Q: How does an antibody grip a site made mostly of loops, where greasy side chains sit among histidines and exposed backbone? The target is an archaeal Rieske domain-containing protein.

Target: MPDEYVRVASTSEIPADKMKAVQYKSQQICLANIKGKFCAIKNTCTHLGGPLAQGKLEDHIVECPWHGSRFDLTTGEVRRGPAQTPEPVYEVKVEGTSILIRPK

Starting antibody Fv: VH: QVQLQESGPGLVKPSETLSLTCTVSGGSMKKSIDSWIRQPPGKGLEWIGYITITGYSGYNPSLKSRVTISVDTSKKQFSLKLSSVTAADTAVYYCARVTFNPNDKKRNIWGQGTMVTVSS VL: QSALTQPASVSGSPGQSITISCTGTSSHEVFWDLVSWYQQHPGKAPKFMIYDVSNRASGVSNRFSGSKSGNTASLTISGLQAEDEADYYCSSEISPGTVAFGGGTKLTVL

A model of the two together, with the target as the first chain:
């Protein structure tokens, strides 16, 4: 049932405590480096589609730049509205300097 | 500098479809929320709905069954269709765009409005 | 019937401060962190004044300020001037993605 892993970035592209929009097939993904651990959720805010990777990152929480909805990057769960629906989470695997992801 | 202009027929017959177009000039922002708002003469503002290029749309529940908002990115236009109109739909119709910039204030730009009268 | 209630009118004299309230009804969970305020002069389109409670839009005088408390948002205009005479509307989301405007407040400057 698991989808294939796809290489989306090198580890050097995303320094600690930074995040970047990457592509998994036709989907934009918010890929974040949280103190050396990489986490990935869909990049489109579930409120009105704001681009999460362009927002603010604090610990493992991303805040959408449009209306301030907050999501837990490790679980996809909403931490603050107006969004009410969790973000889909992606599994992340690091092989050498390559970051690979797939839907969880 | 972004500017919005409404266009369409100023007179619509009852039971027909009201159709308006908002033309956006200037602006290079890809991520915006495009809305329609109306104001009956002497009355307040009523939100009609919105559309985003990222695939989101939403409509005022009281109008939802009669409203479609669509976008044509190649022409830099978004439109409103309101079906089965009555005299209660007589209003000034505004289009508006909200744009976001990471290091700048939110912008919410309105067109000048266009009067639509529903009459036989 | 608007989900956001404003007084129909307020008045003040030049130089005074006035406050316009915007109160939610019990049937809606208003997203007060998203409240915006608009100014509308007769025959003109609404002008974006305040967003996200208290942020002034570009070019808006610091005489205009916004706040919220409980189920109410407020627009305060200090140093009232003749050109402030206009209709004022609050707006916010009353559910995710659903916007409502208040009924509007006519400000008269004496």

A: It must cover the nonpolar surface while satisfying the polar groups it buries. All structures and outcomes here come from computation, not experiment. Numbering is sequential along each chain, and binder residues are marked heavy or light.

Q: What do light V30Y and D33R do?

A: Neither original residue has a steady target contact. The design ranks far worse than the start, with no reliable pose to explain why.

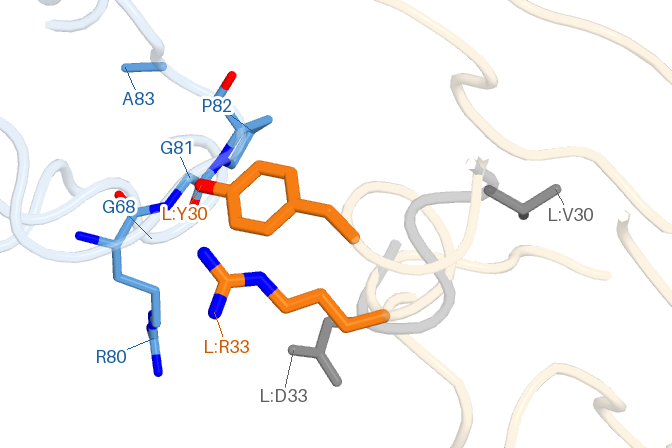
Light V30Y and D33R overlaid on the earlier pose near target R80, G81 and P82, with old side chains gray, new ones orange and target residues blue. Dashes in these pictures mark polar contacts in a single prediction; the text follows the consensus of the predictions, so the two can differ.

Q: And the same pair with heavy Y56K?

A: Heavy Y56, in CDR-H2, lies against target T44, H47, L48 and G49 and hydrogen-bonds to the C45 backbone. This design ranks better and becomes the running best. Heavy K56 hydrogen-bonds to the target backbone at T46 and H47 and touches L48. In CDR-L1, light Y30 grazes target G81, while light R33 bonds to the backbone of target H67 and G81, despite lying against the positive R80. Only heavy Y56K separates this design from the previous one, perhaps because its amine suits backbone carbonyls.

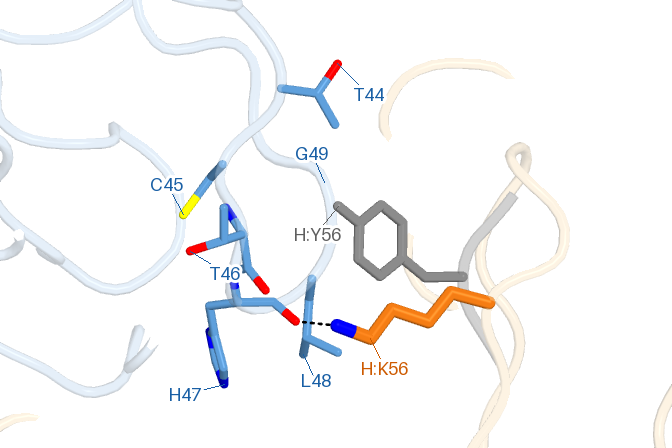
Heavy Y56K beside target T46, H47 and L48.

Q: What about heavy T52F with light F31M and R33T?

A: Heavy T52 grazes target L48, light F31 currently lacks a steady contact, and light R33 makes those backbone bonds. The result ranks far worse and has no dependable pose. Losing the arginine's bonds may contribute.

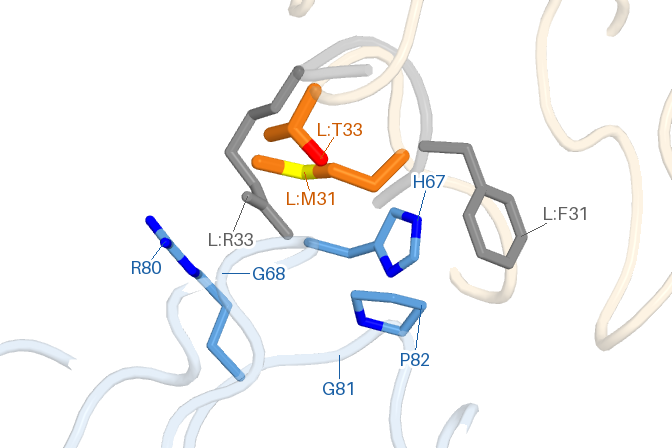
Light R33T and F31M overlaid on the earlier pose near target H67, G81 and P82.

Q: Heavy F100N with light Y30N?

A: Heavy F100, in CDR-H3, rests on target W66, and light Y30 brushes target G81. Replacing both ranks far worse. The pose is uncertain, but asparagine would probably cover tryptophan poorly.

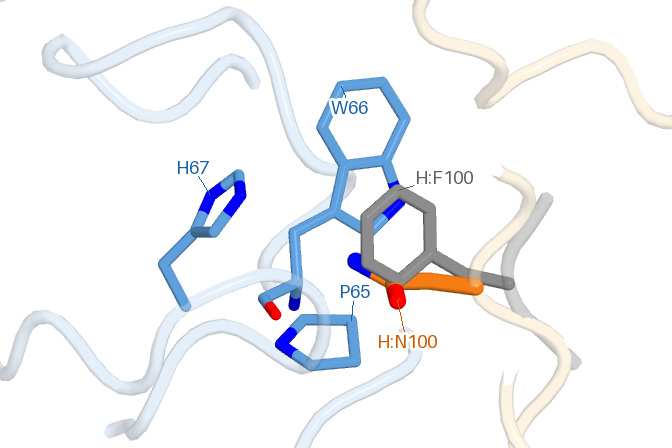
Heavy F100N overlaid on the earlier pose near target W66 and H67.

Q: How does heavy K31N fare alone?

A: This CDR-H1 lysine only skims target Q54 and W66. The design ranks better and is carried forward. Heavy N31 hydrogen-bonds to target Q54 and heavy F100 gains target H67, though heavy K56 loses its bond to target T46. The shorter amide seems better placed to pair with glutamine.

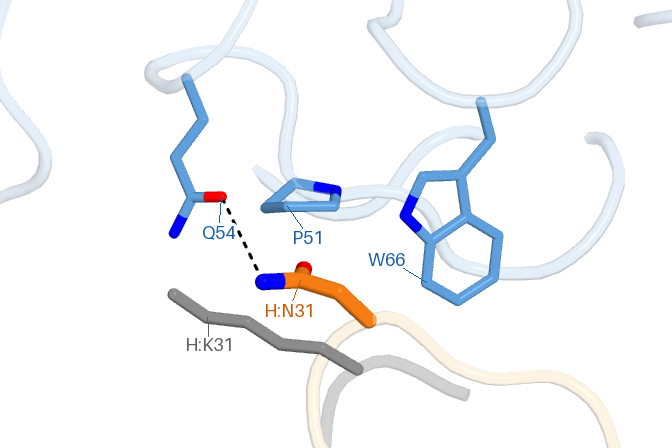
Heavy K31N beside target P51, Q54 and W66.

Q: And light H28S?

A: The histidine just reaches target Q84. The ranking is essentially unchanged, so the running best keeps light H28. Serine makes no steady contact, suggesting that the original touch matters little.

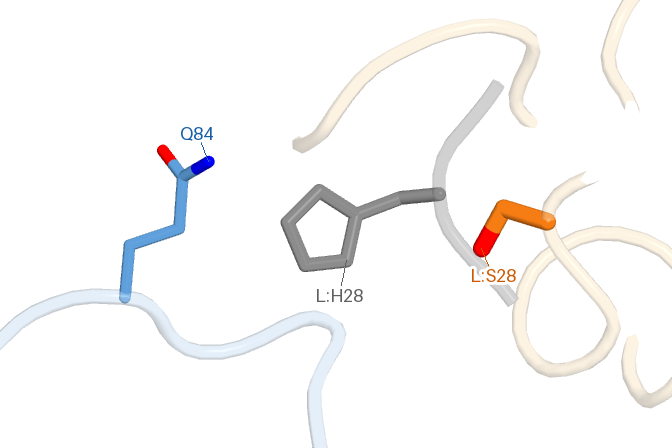
Light H28S beside target Q84.

Q: What comes of light Y30H and P96T?

A: Light Y30 now lies against target G81 and P82, and light P96, in CDR-L3, against target Q84. Ranking better, this becomes the running best. Light H30 only grazes target P82, and light T96 target H47 and Q84. Elsewhere, target W66 gains a hydrogen bond with heavy N31 and packing from heavy T52, while heavy I33 leaves target L48. The benefit may lie in this resettling, and neither substitution can take sole credit.

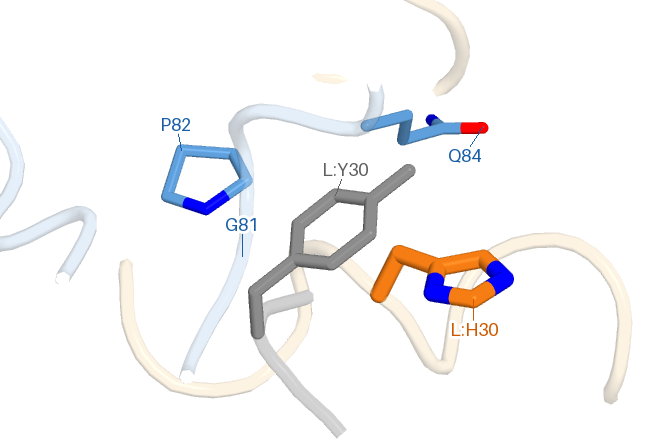
Light Y30H beside target G81, P82 and Q84.

Q: Heavy P102Y with light F31L and G97N?

A: Heavy P102 has no steady contact, light F31 rests on target P82, and light G97 brushes target L48. The design ranks worse. Heavy Y102 reaches target Q54, light L31 keeps target P82, and light N97 skims target H47 and L48. Heavy N31 loses both hydrogen bonds, which may outweigh the added packing.

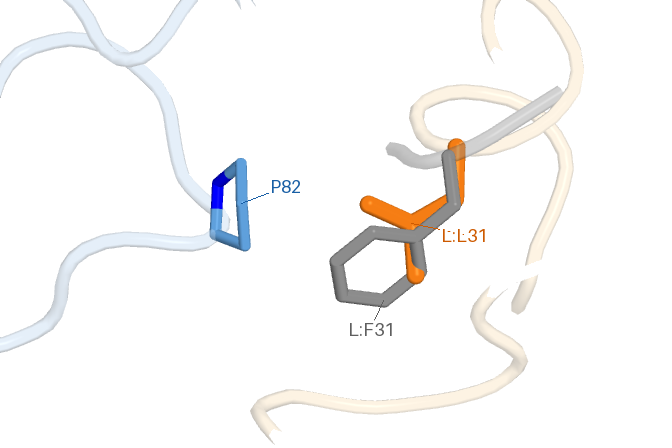
Light F31L at target P82, with the old binder overlaid on the new pose.

Q: What about heavy I33V, Y50W and F100N?

A: Heavy I33 touches target W66, heavy Y50 covers target L48, and heavy F100 spans target W66 and H67. Together the substitutions rank far worse, leaving no trustworthy pose. They plausibly disturb the nonpolar core of the interface.

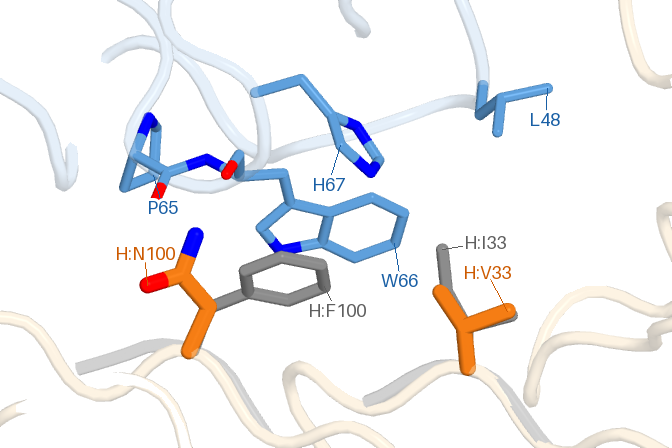
Heavy F100N and I33V overlaid on the earlier pose near target L48, W66 and H67.

Q: And heavy I33Y by itself?

A: The isoleucine sits against target W66. Tyrosine ranks far worse. It touches target W66 and H67, and light H28 gains a hydrogen bond to target Q84, so the contacts do not explain the drop.

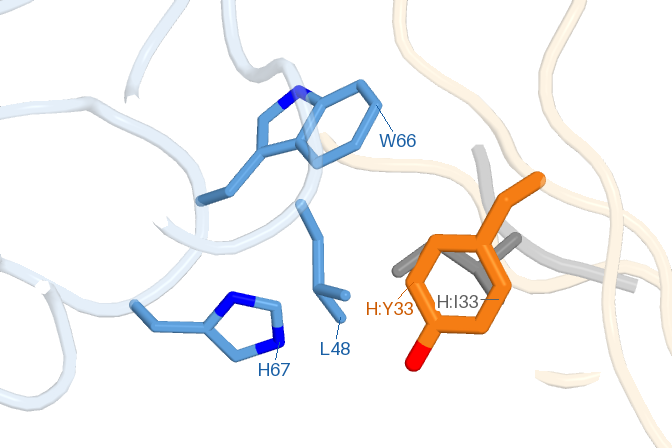
Heavy I33Y beside target L48, W66 and H67.

Q: Light F31I with R33D?

A: Light F31 covers target P82, while light R33 bonds to the backbone of target H67 and G81. This pair ranks far worse. Neither replacement holds a contact. Aspartate might look suited to target R80, but it is short and cannot donate arginine's hydrogen bonds, a likely cost.

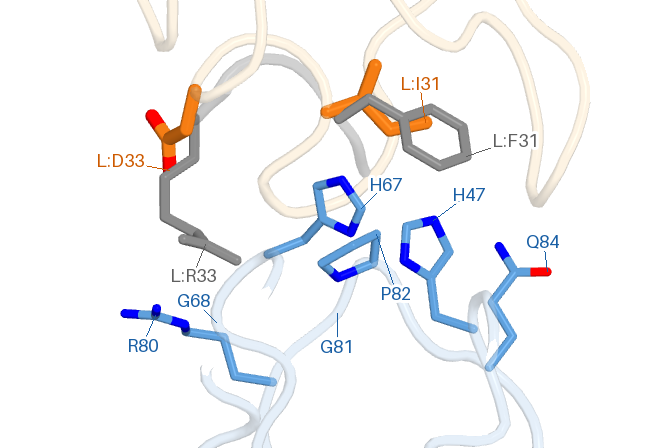
Light R33D and F31I near target H67, R80, G81 and P82.

Q: How do heavy N31I and Y50R fare?

A: Heavy N31 bonds to target Q54 and W66, and heavy Y50 lies on target L48. The design ranks far worse. Heavy I31 meets target P51 and W66 without hydrogen bonds. Heavy R50 still touches target L48, but heavy K56 no longer does. Lost polar pairing and a charge beside leucine could both hurt.

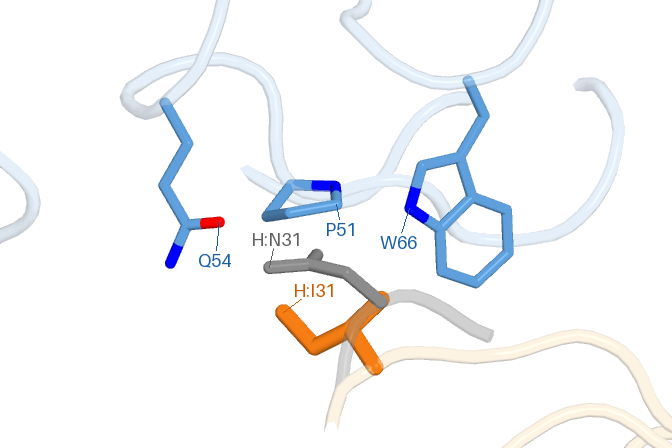
Heavy N31I beside target P51, Q54 and W66.

Q: What of light F31V, L34N and T96I?

A: Light F31 and L34 share target P82, the leucine also meets target H67, and light T96 grazes target H47 and Q84. The combination ranks worse. Light V31 loses contact, light N34 keeps only target H67, and light I96 covers target P82 and Q84. Heavy K56 gains backbone bonds, apparently too little to offset heavy N31 losing its hydrogen bonds and the thinner CDR-L1 packing.

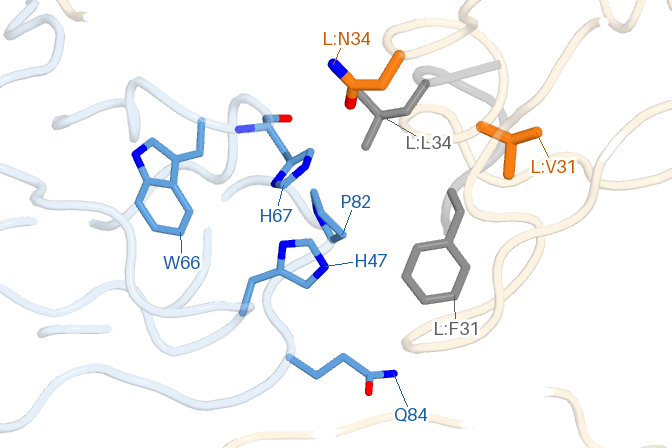
Light L34N and F31V near target H67 and P82.

Q: Heavy N31S with Y50K?

A: The asparagine pairs with target Q54 and W66, and the tyrosine covers target L48. This ranks far worse, and no pose is reliable. Serine may be too short, and lysine a poor cover for leucine.

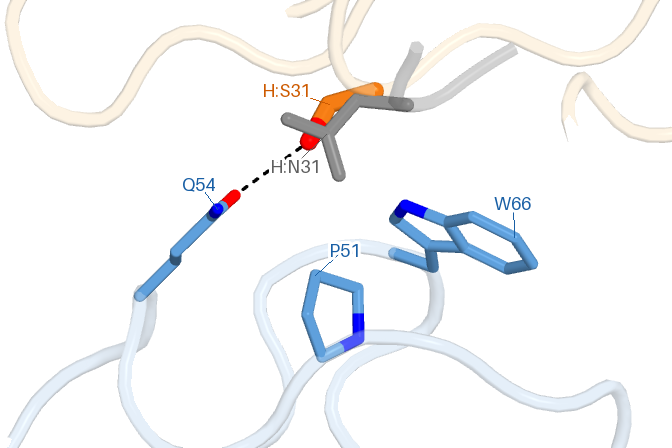
Heavy N31S overlaid on the earlier pose near target Q54 and W66.

Q: And heavy I33N with light E93A?

A: Heavy I33 contacts target W66, while light E93, in CDR-L3, lies against target H47 and hydrogen-bonds to it. The design ranks far worse and cannot be placed with confidence. Losing either the nonpolar contact or the bond could be responsible.

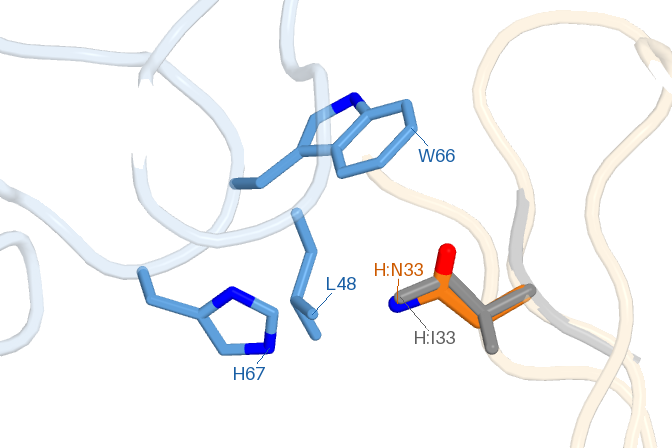
Heavy I33N overlaid on the earlier pose near target L48, W66 and H67.

Q: What do heavy N31Y and F100Y give?

A: Heavy N31 bonds to target Q54 and W66, and heavy F100 rests on target W66 and H67. The two tyrosines rank far worse. Heavy Y31 lies against target P51 and Q54, while heavy Y100 touches target P65 and W66 and bonds to H67. The asparagine's lost bonds may matter more than these gains.

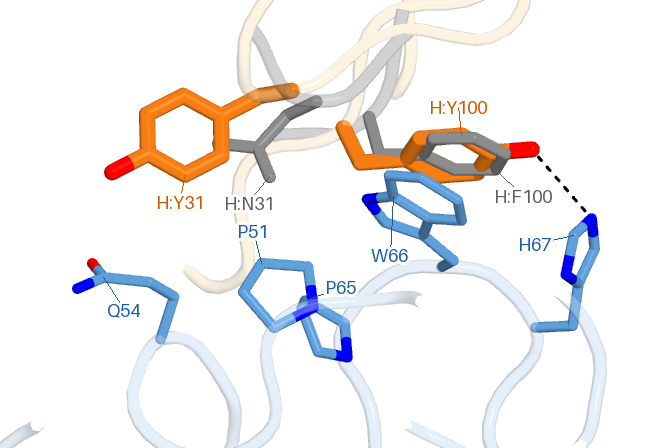
Heavy N31Y and F100Y near target Q54, P65, W66 and H67.

Q: Heavy N31H, I33V and Y50R?

A: The original residues together engage target Q54, W66 and L48. This design also ranks far worse. Heavy R50 stays on target L48, but heavy H31 and V33 make no steady contact, probably leaving target W66 less covered.

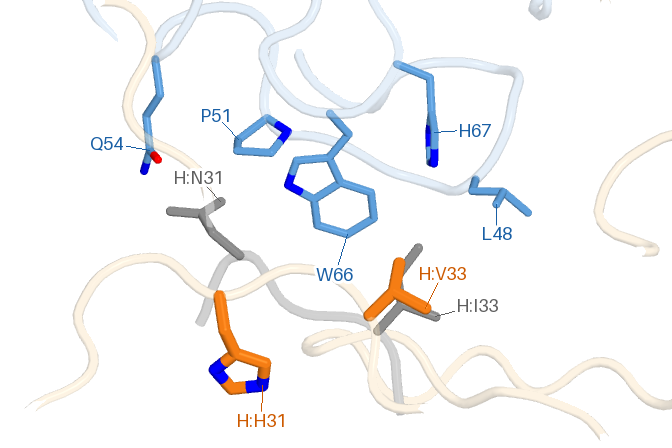
Heavy N31H and I33V near target L48, Q54 and W66.

Q: Which design is best overall?

A: The one carrying heavy K31N and Y56K with light V30H, D33R and P96T. It ranks far better than the start, and its predicted interface is moderately confident.

Its sequence: VH: QVQLQESGPGLVKPSETLSLTCTVSGGSMKNSIDSWIRQPPGKGLEWIGYITITGKSGYNPSLKSRVTISVDTSKKQFSLKLSSVTAADTAVYYCARVTFNPNDKKRNIWGQGTMVTVSS VL: QSALTQPASVSGSPGQSITISCTGTSSHEHFWRLVSWYQQHPGKAPKFMIYDVSNRASGVSNRFSGSKSGNTASLTISGLQAEDEADYYCSSEISTGTVAFGGGTKLTVL

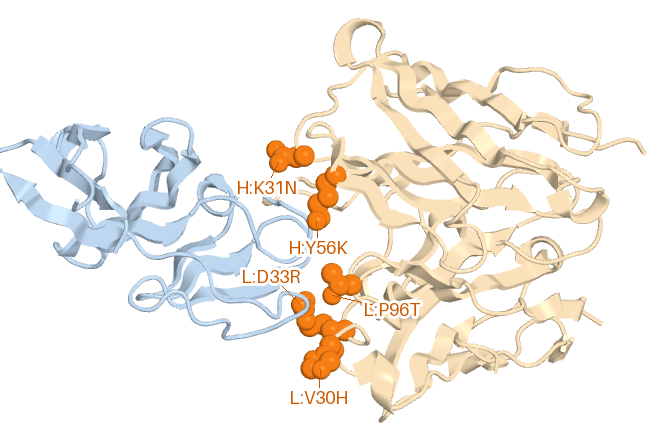
The final complex, with the target pale blue, the binder pale orange and side chains that differ from the start as orange spheres.

Q: What does this target want from a binder?

A: The predictions favor nonpolar cover, with heavy I33 and F100 joining heavy T52 on target W66, heavy Y50 on target L48, and light F31 and L34 on target P82. Around that, they favor a short amide at heavy 31 for target Q54 and W66, lysine at heavy 56, arginine at light 33 for the target backbone, and glutamate at light 93 for target H47.

They disfavor tyrosine at heavy 33, along with designs that put a positive charge at heavy 50, remove the ring at heavy 100, or give up the hydrogen bonds of heavy N31 or light R33. Most of these lessons come from combined substitutions, so each position's share remains uncertain.